Mutating a nanobody against a bacterial DUF3892 domain-containing protein

The target, a bacterial DUF3892 domain-containing protein: MTVRIYQVHMEGGEEHEHIAEVAWVNVADPNEKGTSSRSGMVQWLEEAPSHRAIVSDGMSSVEVGVVNATPKYLRTHADGKWTNNLLALPRY

The starting nanobody, with residues numbered sequentially rather than by an antibody scheme: QVQLVESGGGLVQAEGSLRLSCLVSGDLFDLANLGWYRQAPGKQREFVARITFKGKIDYADSVRGRFTISKDNSKKTLYLQMGSLQPEDTAVYYCRLQLPGSYWGQGTQVTVSS

Co-folded model of the target and the binder:
């Protein structure tokens, strides 16, 4: 299952570790959408390699990964490097 | 692995009440969106009620005002209080946990006789 994250909710700051919630949609079923906590998304991404999240502008996409910190948090990556695409998303 | 165990189903007369329970294993209960769905024979599984990890509650129009979803975080248990039951409420009721991916219980049968 792959979901597209299209909005973020920030709490306590403006850095990646301050993404507290994400709004997502199933890329295979646009009627399947919702919100998840950071912890819930981290848990789901780590549960199986087939569980994937992306950020997309309709032309290209980058994968969302889990940064191994305390606590773990979300960040996009491409070409073996972390990127900032989640912070560019609309807020809610 | 998360596990969901439903209970409280059974046979009830029309206009009766029933309370369903869903026990959720582990720490996922507080992280997830939780819900109830139902499936009558020969029909697609349909949404009944949802409570998000932030406590927002939504109902299907067909049950609004008759059913109440709630949860007890200390017991890791999701509830569905069903009132004013009608024969058309007869279905297998499923507990759902969503992270985004969904986990389902095995279901509990609710049968409403006229």
């Amino acid at each position: 299952m792959t979901v597209r994250i299209y909005q973020v909710h920030m709490e306590g700051g403006e850095e990646h570790e301050h993404i507290a919630e994400v709004a997502w949609v199933n890329v295979a079923d646009p009627n399947e959408k919702g919100t998840s906590s950071r912890s819930g998304m981290v848990q789901w991404l780590e549960e199986a390699p087939s569980h994937r999240a992306i950020v997309s502008d309709g032309m290209s996409s980058v994968e969302v990964g889990v940064v191994n910190a305390t606590p773990k948090y979300l960040r996009t990556h491409a070409d073996g490097k972390w990127t900032n695409n989640l912070l560019a998303l609309p807020r809610y | 692995q998360v596990q969901l165990v439903e209970s409280g189903g059974g046979l009830v007369q029309a206009e009766g009440s029933l309370r369903l329970s869903c026990l959720v294993s582990g720490d996922l209960f507080d992280l997830a969106n939780l819900g109830w769905y139902r499936q009558a024979p020969g029909k697609q599984r349909e949404f009944v009620a949802r409570i998000t990890f932030k406590g927002k509650i939504d109902y299907a129009d067909s049950v609004r005002g008759r059913f109440t979803i709630s949860k007890d975080n200390s017991k890791k248990t999701l509830y569905l209080q069903m009132g004013s039951l009608q024969p058309e409420d007869t279905a297998v009721y499923y507990c759902r946990l969503q992270l985004p991916g969904s986990y389902w219980g095995q279901g509990t049968q609710v049968t409403v006789s006229s």

All structures and effects described here come from computational predictions of the binding interface, and none has been measured.

The first mutant carries L99H in the nanobody's CDR3. L99 packs against G40 and W44 in a target helix, and its backbone hydrogen-bonds to the target's S36. The predicted effect is negative. H99 keeps the W44 contact and forms a hydrogen bond to the target's E47, while the binder's S102 gains one to the target's E32, but the G40 and S36 contacts disappear. The ring may be too bulky to sit where leucine does, and the starting design remains the running best.

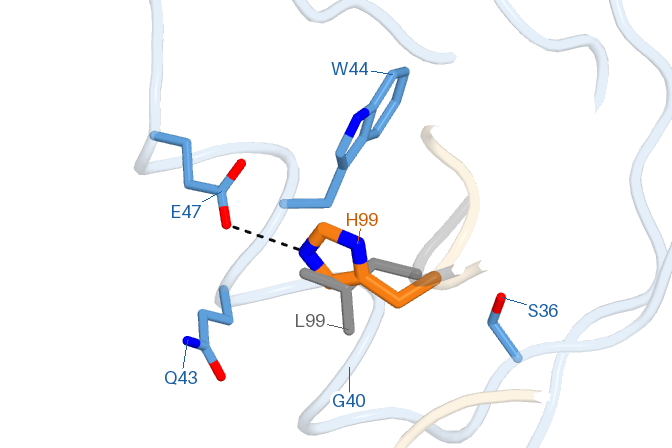
L99H near target residues S36, G40, Q43, W44 and E47, with the old side chain in gray, the new one in orange and the target's residues in blue. Dashes in these pictures mark polar contacts in a single prediction; the text goes by what most predictions agree on, which may be fewer bonds.

Two positions along CDR3, G101M places a long hydrophobic side chain where glycine only grazes the target's M1 and W44. This mutant comes out behind in the prediction, even though M101 packs against the target's M1, W44 and H51. More contact is not necessarily better contact: fitting a large, flexible side chain here may cost more than the packing returns.

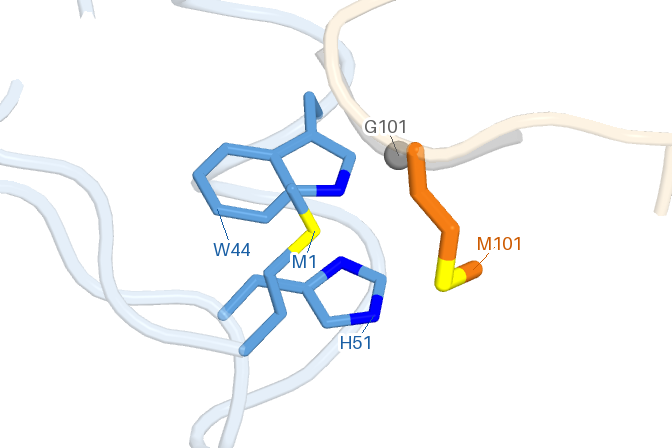
G101M with target residues M1, W44 and H51.

G101S gives the same lightly touching glycine a small polar side chain. Predicted binding is improved. S101 makes a hydrogen bond to the target's W44, while the binder's L31 stops packing on the target's S39. Serine probably suits the site because it supplies a polar partner for the tryptophan with little added bulk. G101S is carried forward in the running best.

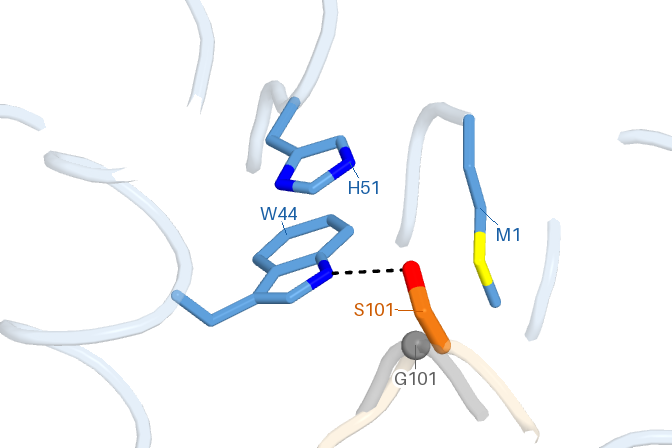
G101S with target residues M1, W44 and H51.

In CDR2, F53 lies across the target's strand residues E21, T35, S36 and S37. With F53E, predicted binding is reduced. The glutamate trades this packing for hydrogen bonds to the target's S37 and S39, and the binder's neighboring K54 leaves the target's E21 to form a salt bridge with E11 instead. One plausible cause is the negative charge, which is costly to shield from water and arrives close to an acidic part of the target.

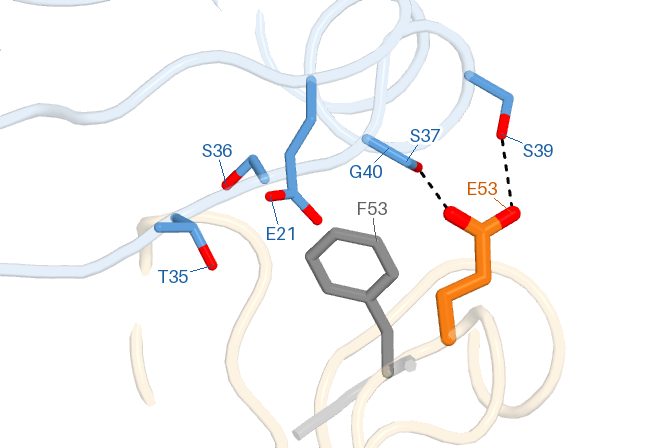
F53E with target residues E21, T35, S36, S37, S39 and G40.

The next mutant, P100L, alters a CDR3 proline nestled among the target's hydrophobic M1, V3, W24, M41 and W44. The predicted effect is strongly negative. No reliable bound arrangement emerges, so there are no new contacts to interpret. Leucine is hydrophobic too, which suggests that the site depends on proline's compact ring or on the way it restrains the loop backbone.

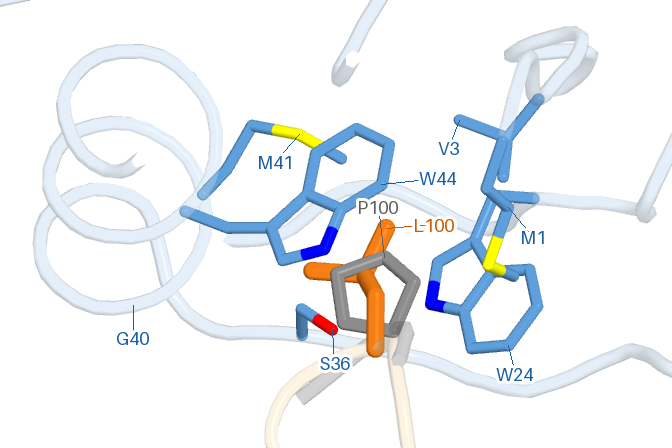
P100L with target residues M1, V3, W24, S36, G40, M41 and W44.

S102H changes a CDR3 serine that hydrogen-bonds to E32 in a target loop. The mutant falls far behind the running best in the prediction. H102 still hydrogen-bonds to E32, but the binder's R96 loses its salt bridge to that glutamate. Elsewhere, the binder's L31 and Y103 gain packing on the target's S39 and E47, respectively. The larger ring may crowd the groups around E32, although the contacts alone do not account for so large a drop.

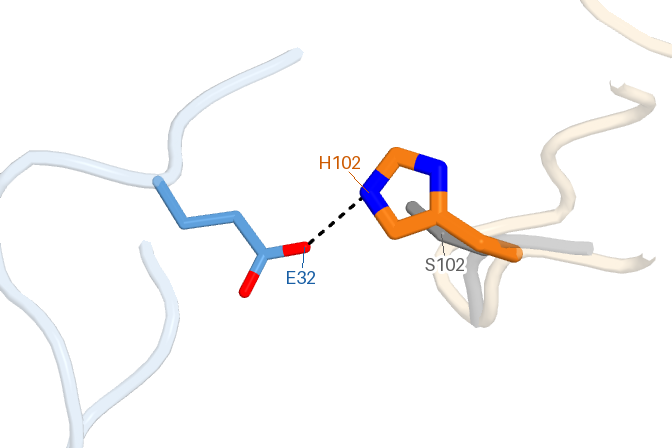
S102H with target residue E32.

P100A puts a small side chain in place of the proline that packs among the target's W24, W44 and their hydrophobic neighbors. Predicted binding is sharply reduced, and the model cannot settle on a convincing complex. Since alanine fares like leucine, excess bulk cannot be the whole explanation. Both mutations remove the ring that ties the side chain back to the backbone.

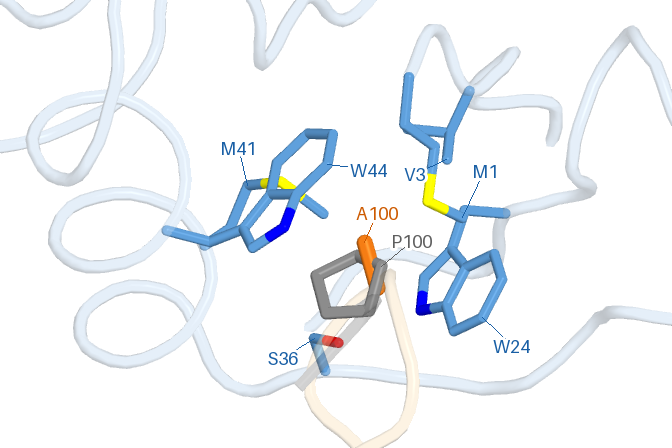
P100A with target residues M1, V3, W24, S36, M41 and W44.

In CDR1, L28 rests against Q43 of the target helix, and L28I swaps it for its isomer. Predicted binding is essentially unchanged. I28 packs on Q43 as well, while the binder's L99 exchanges packing on the target's W44 for a backbone hydrogen bond to it. The Q43 contact appears insensitive to where the side chain branches, and the running best keeps its leucine.

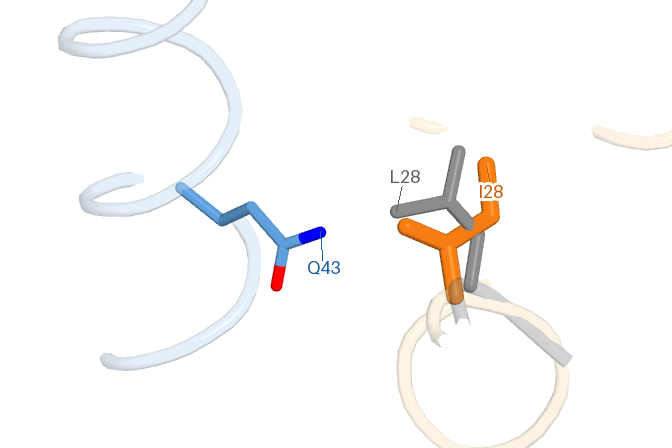
L28I with target residue Q43.

Y103F removes the hydroxyl from a CDR3 tyrosine that hydrogen-bonds to the target's E47. The mutant comes out about level in the prediction. F103 has no persistent contact with the target, and the binder's L31 loses its packing on the target's Q43. The hydrogen bond to E47 seems to be worth little, perhaps because water can serve the glutamate equally well. The tyrosine stays.

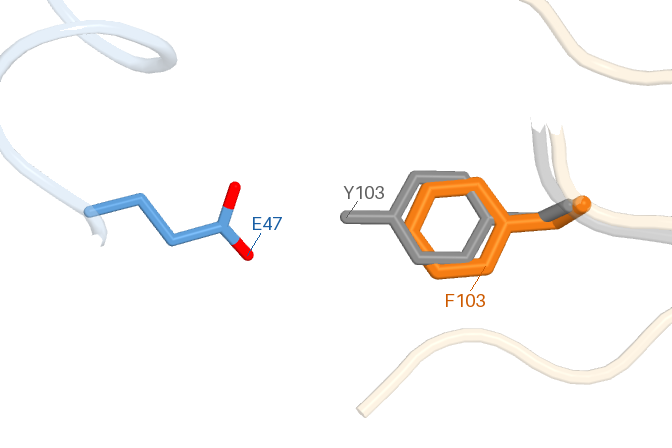
Y103F with target residue E47.

The CDR1 residue N33 hydrogen-bonds to the backbone of T35 in a target strand. For N33M, the predicted effect is negative. M33 packs on the target's G34 instead, and the binder's F53 and L31 lose their packing on the target's T35 and Q43, respectively. New links, from the binder's K54 to the target's E11 and from its Q98 to the target's E32, do not compensate. Methionine cannot replace the amide's hydrogen bonding, which probably helps align the nanobody along this strand.

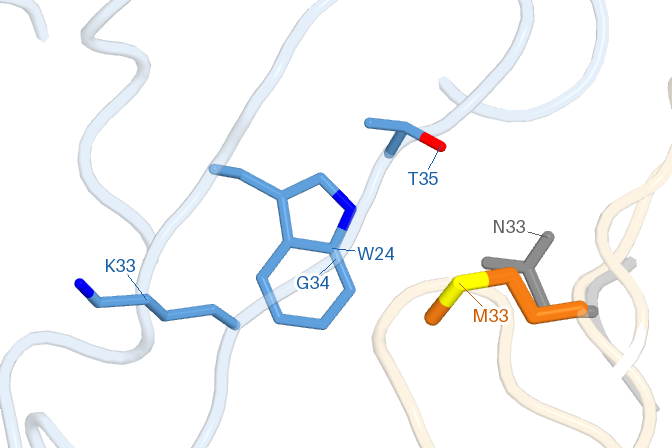
N33M with target residues W24, K33, G34 and T35.

L28E introduces a charge at the CDR1 leucine that packs on the target's Q43. The predicted effect is about neutral, and the mutation is not kept. E28 hydrogen-bonds to Q43 but also lies near the target's like-charged E47, and the binder's L31 regains contact with the target's S39. Attraction and repulsion may cancel, or this position may simply contribute little.

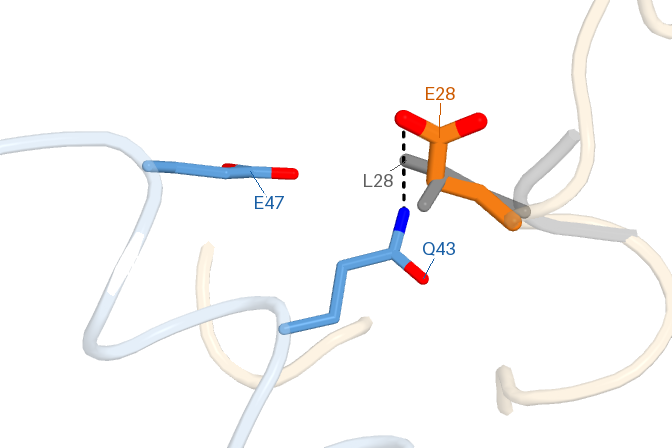
L28E with target residues Q43 and E47.

Nearby in CDR1, L31Y enlarges a leucine that packs against G40 and Q43 of the target helix. This mutant comes out behind in the prediction. Y31 retains G40 but packs on the target's S39 rather than Q43. A glycine lets a partner approach a helix closely, and leucine may fit that shallow surface better than a long, rigid aromatic side chain.

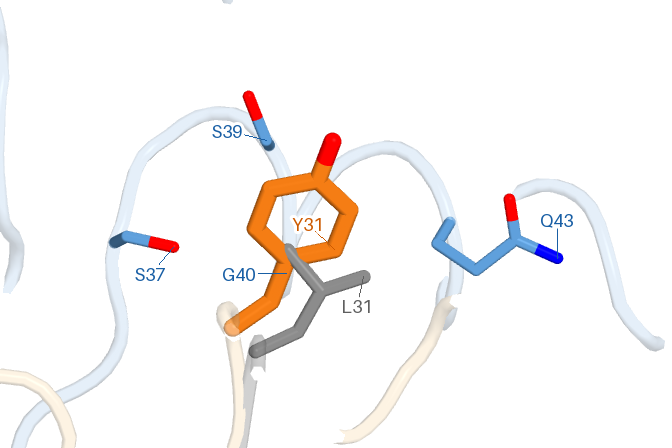
L31Y with target residues S37, S39, G40 and Q43.

Q98Y places an aromatic ring at a CDR3 glutamine that packs on the target's W24. Predicted binding is greatly reduced, and no dependable model of the complex results. Although aromatic rings often pack well against tryptophan, the space beside W24 may admit only something as slender as glutamine. Without a trustworthy structure, that explanation remains tentative.

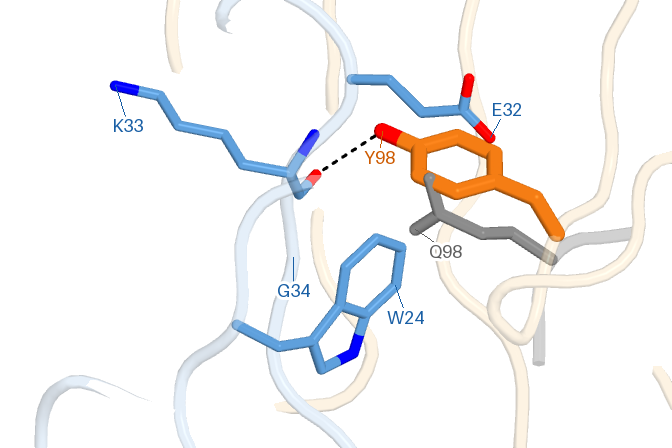
Q98Y with target residues W24, E32, K33 and G34.

F53S removes the CDR2 ring that covers the target's E21, T35, S36 and S37. Predicted binding is about the same. S53 only brushes the target's S37, the binder's K54 again switches from the target's E21 to E11, and the binder's R96 loses its salt bridge to the target's E32. The ring's packing therefore looks dispensable, and the setback with F53E more likely reflects the glutamate itself than the missing ring or the shift of K54. The running best retains F53.

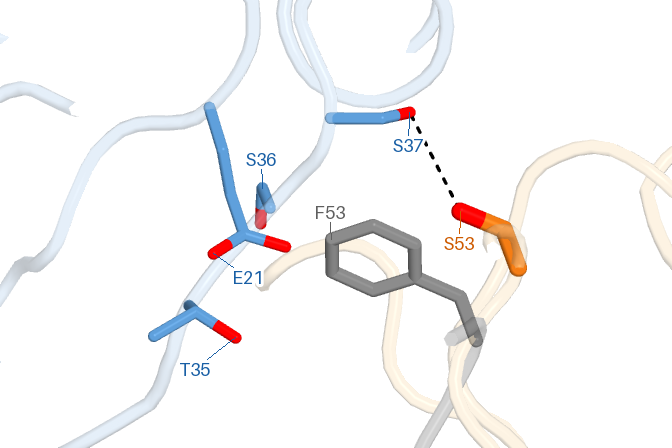
F53S with target residues E21, T35, S36 and S37.

L99S shortens the CDR3 leucine that packs on the target's G40 and W44 and bonds through its backbone to the target's S36. The predicted effect is positive. S99 makes only faint contact with G40 and W44, but the binder's adjacent Q98 gains a hydrogen bond to the backbone of the target's K33. A small side chain may let CDR3 settle more favorably against the target strand, which would also fit the result with the bulky histidine. L99S joins G101S in the running best.

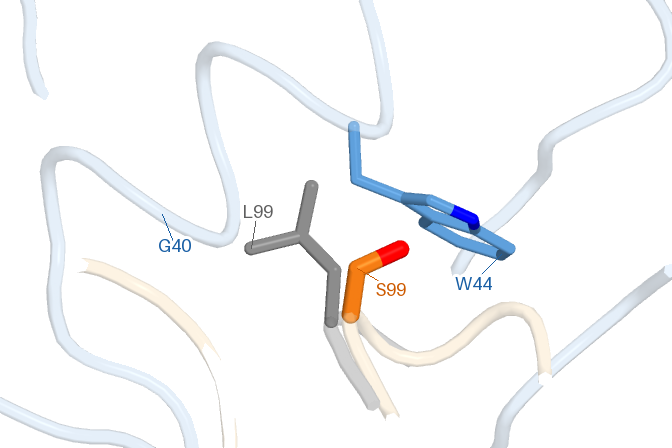
L99S with target residues G40 and W44.

In this new background, the binder's L28 is only just in contact with the target's Q43, and L28A trims it to a methyl group. The prediction shows no appreciable change, so the leucine stays. A28 touches Q43 just as lightly. With isoleucine, glutamate and alanine all tolerated, position 28 appears peripheral to the interface.

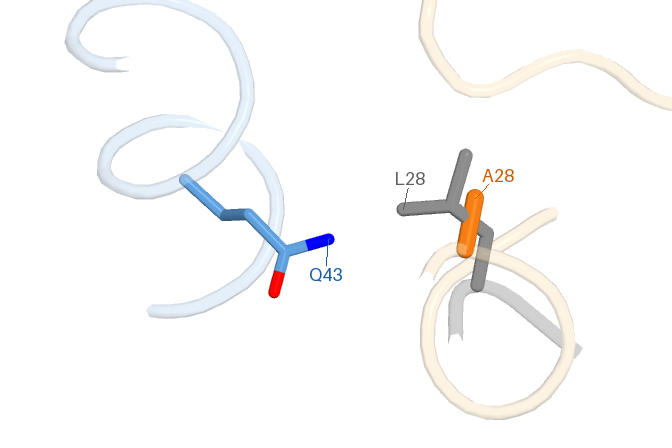
L28A with target residue Q43.

S102R offers a positive charge in place of the CDR3 serine that hydrogen-bonds to the target's E32. The mutant comes out behind in the prediction, although R102 both packs on E32 and forms a salt bridge with it. The binder's R96 already pairs with this glutamate, so another arginine may add little. Together with S102H, the result suggests that the position is better served by a small side chain.

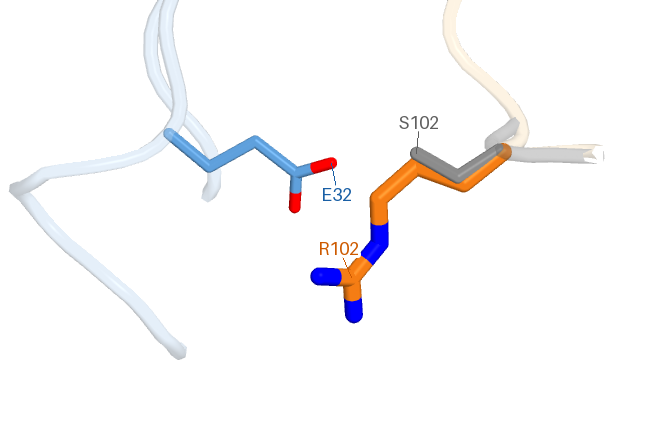
S102R with target residue E32.

P100V substitutes a side chain of similar size for the CDR3 proline, which now packs on the target's W24 and W44. The predicted effect is severely negative, with no credible binding geometry. Smaller, larger and similarly sized hydrophobic residues have now given the same result. Proline's particular shape and backbone constraint are the likeliest reasons.

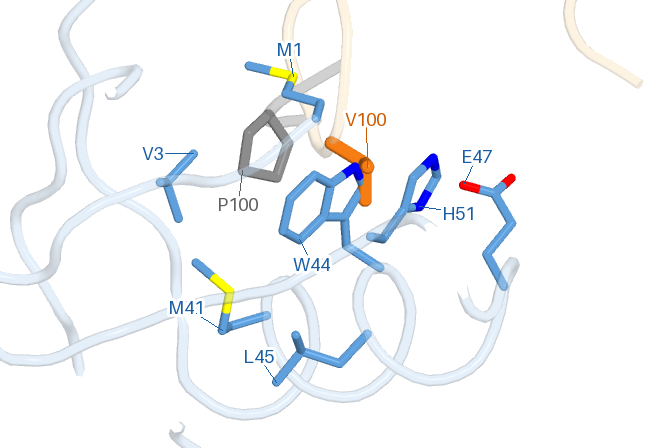
P100V laid onto the earlier design's pose, with target residues M1, V3, M41, W44, L45, E47 and H51.

Q98R lengthens and charges a CDR3 glutamine that now packs on the target's W24 and hydrogen-bonds to its E32 and the backbone of its K33. Predicted binding is reduced by a wide margin, and the placement of the nanobody becomes uncertain. The nearby E32 might seem a natural partner for arginine, but as with tyrosine, the larger side chain probably cannot reproduce glutamine's fit.

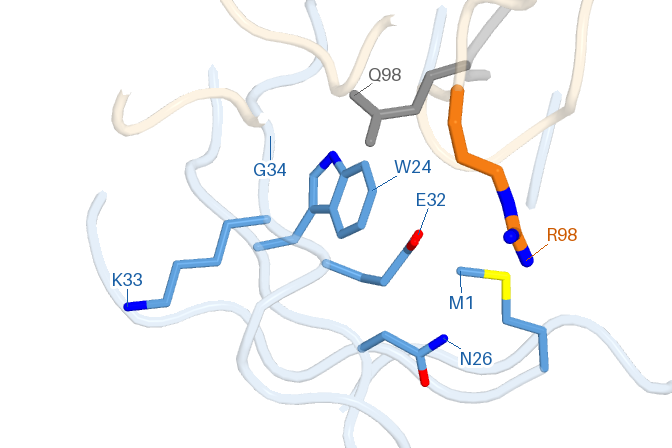
Q98R with target residues M1, W24, N26, E32, K33 and G34.

The best design overall combines G101S and L99S. It comes out far ahead of the starting nanobody in the prediction, and its interface is modelled with confidence.

Its sequence is: QVQLVESGGGLVQAEGSLRLSCLVSGDLFDLANLGWYRQAPGKQREFVARITFKGKIDYADSVRGRFTISKDNSKKTLYLQMGSLQPEDTAVYYCRLQSPSSYWGQGTQVTVSS

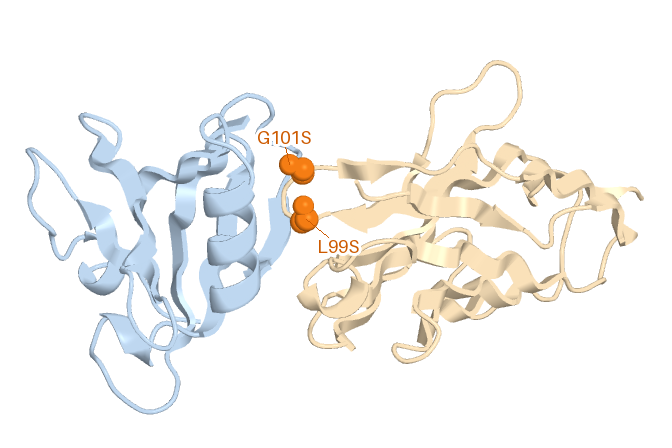
The whole final complex, with the target in pale blue, the binder in pale orange and the side chains that differ from the start as orange spheres.

The predictions favor a binder whose CDR3 fits closely around the target's W24, W44 and E32. At its center are the binder's P100, packed on both tryptophans, and Q98, whose slender, neutral side chain lies on W24 and hydrogen-bonds to E32 and the K33 backbone. Every replacement tried at either position is strongly disfavored. Around them, the predictions favor serines in the binder: at 99 apparently to leave room, at 101 to hydrogen-bond to the target's W44, and at 102 to share the target's E32 with the binder's R96.

Outside CDR3, the predictions favor the binder's N33 for its hydrogen bond to the target's T35 backbone, and a moderately sized aliphatic residue, L31, against the target's G40 and Q43. The binder's D27 also bonds to Q43 and its K54 pairs with the target's E21, but neither is tested by mutation. Binder position 28, the ring at 53 and the hydroxyl at 103 appear to matter little. The changes to avoid are loss of the proline, a negative charge at 53, a hydrophobic replacement for N33, and bulky side chains at 31, 98, 99, 101 or 102, even when they make new contacts.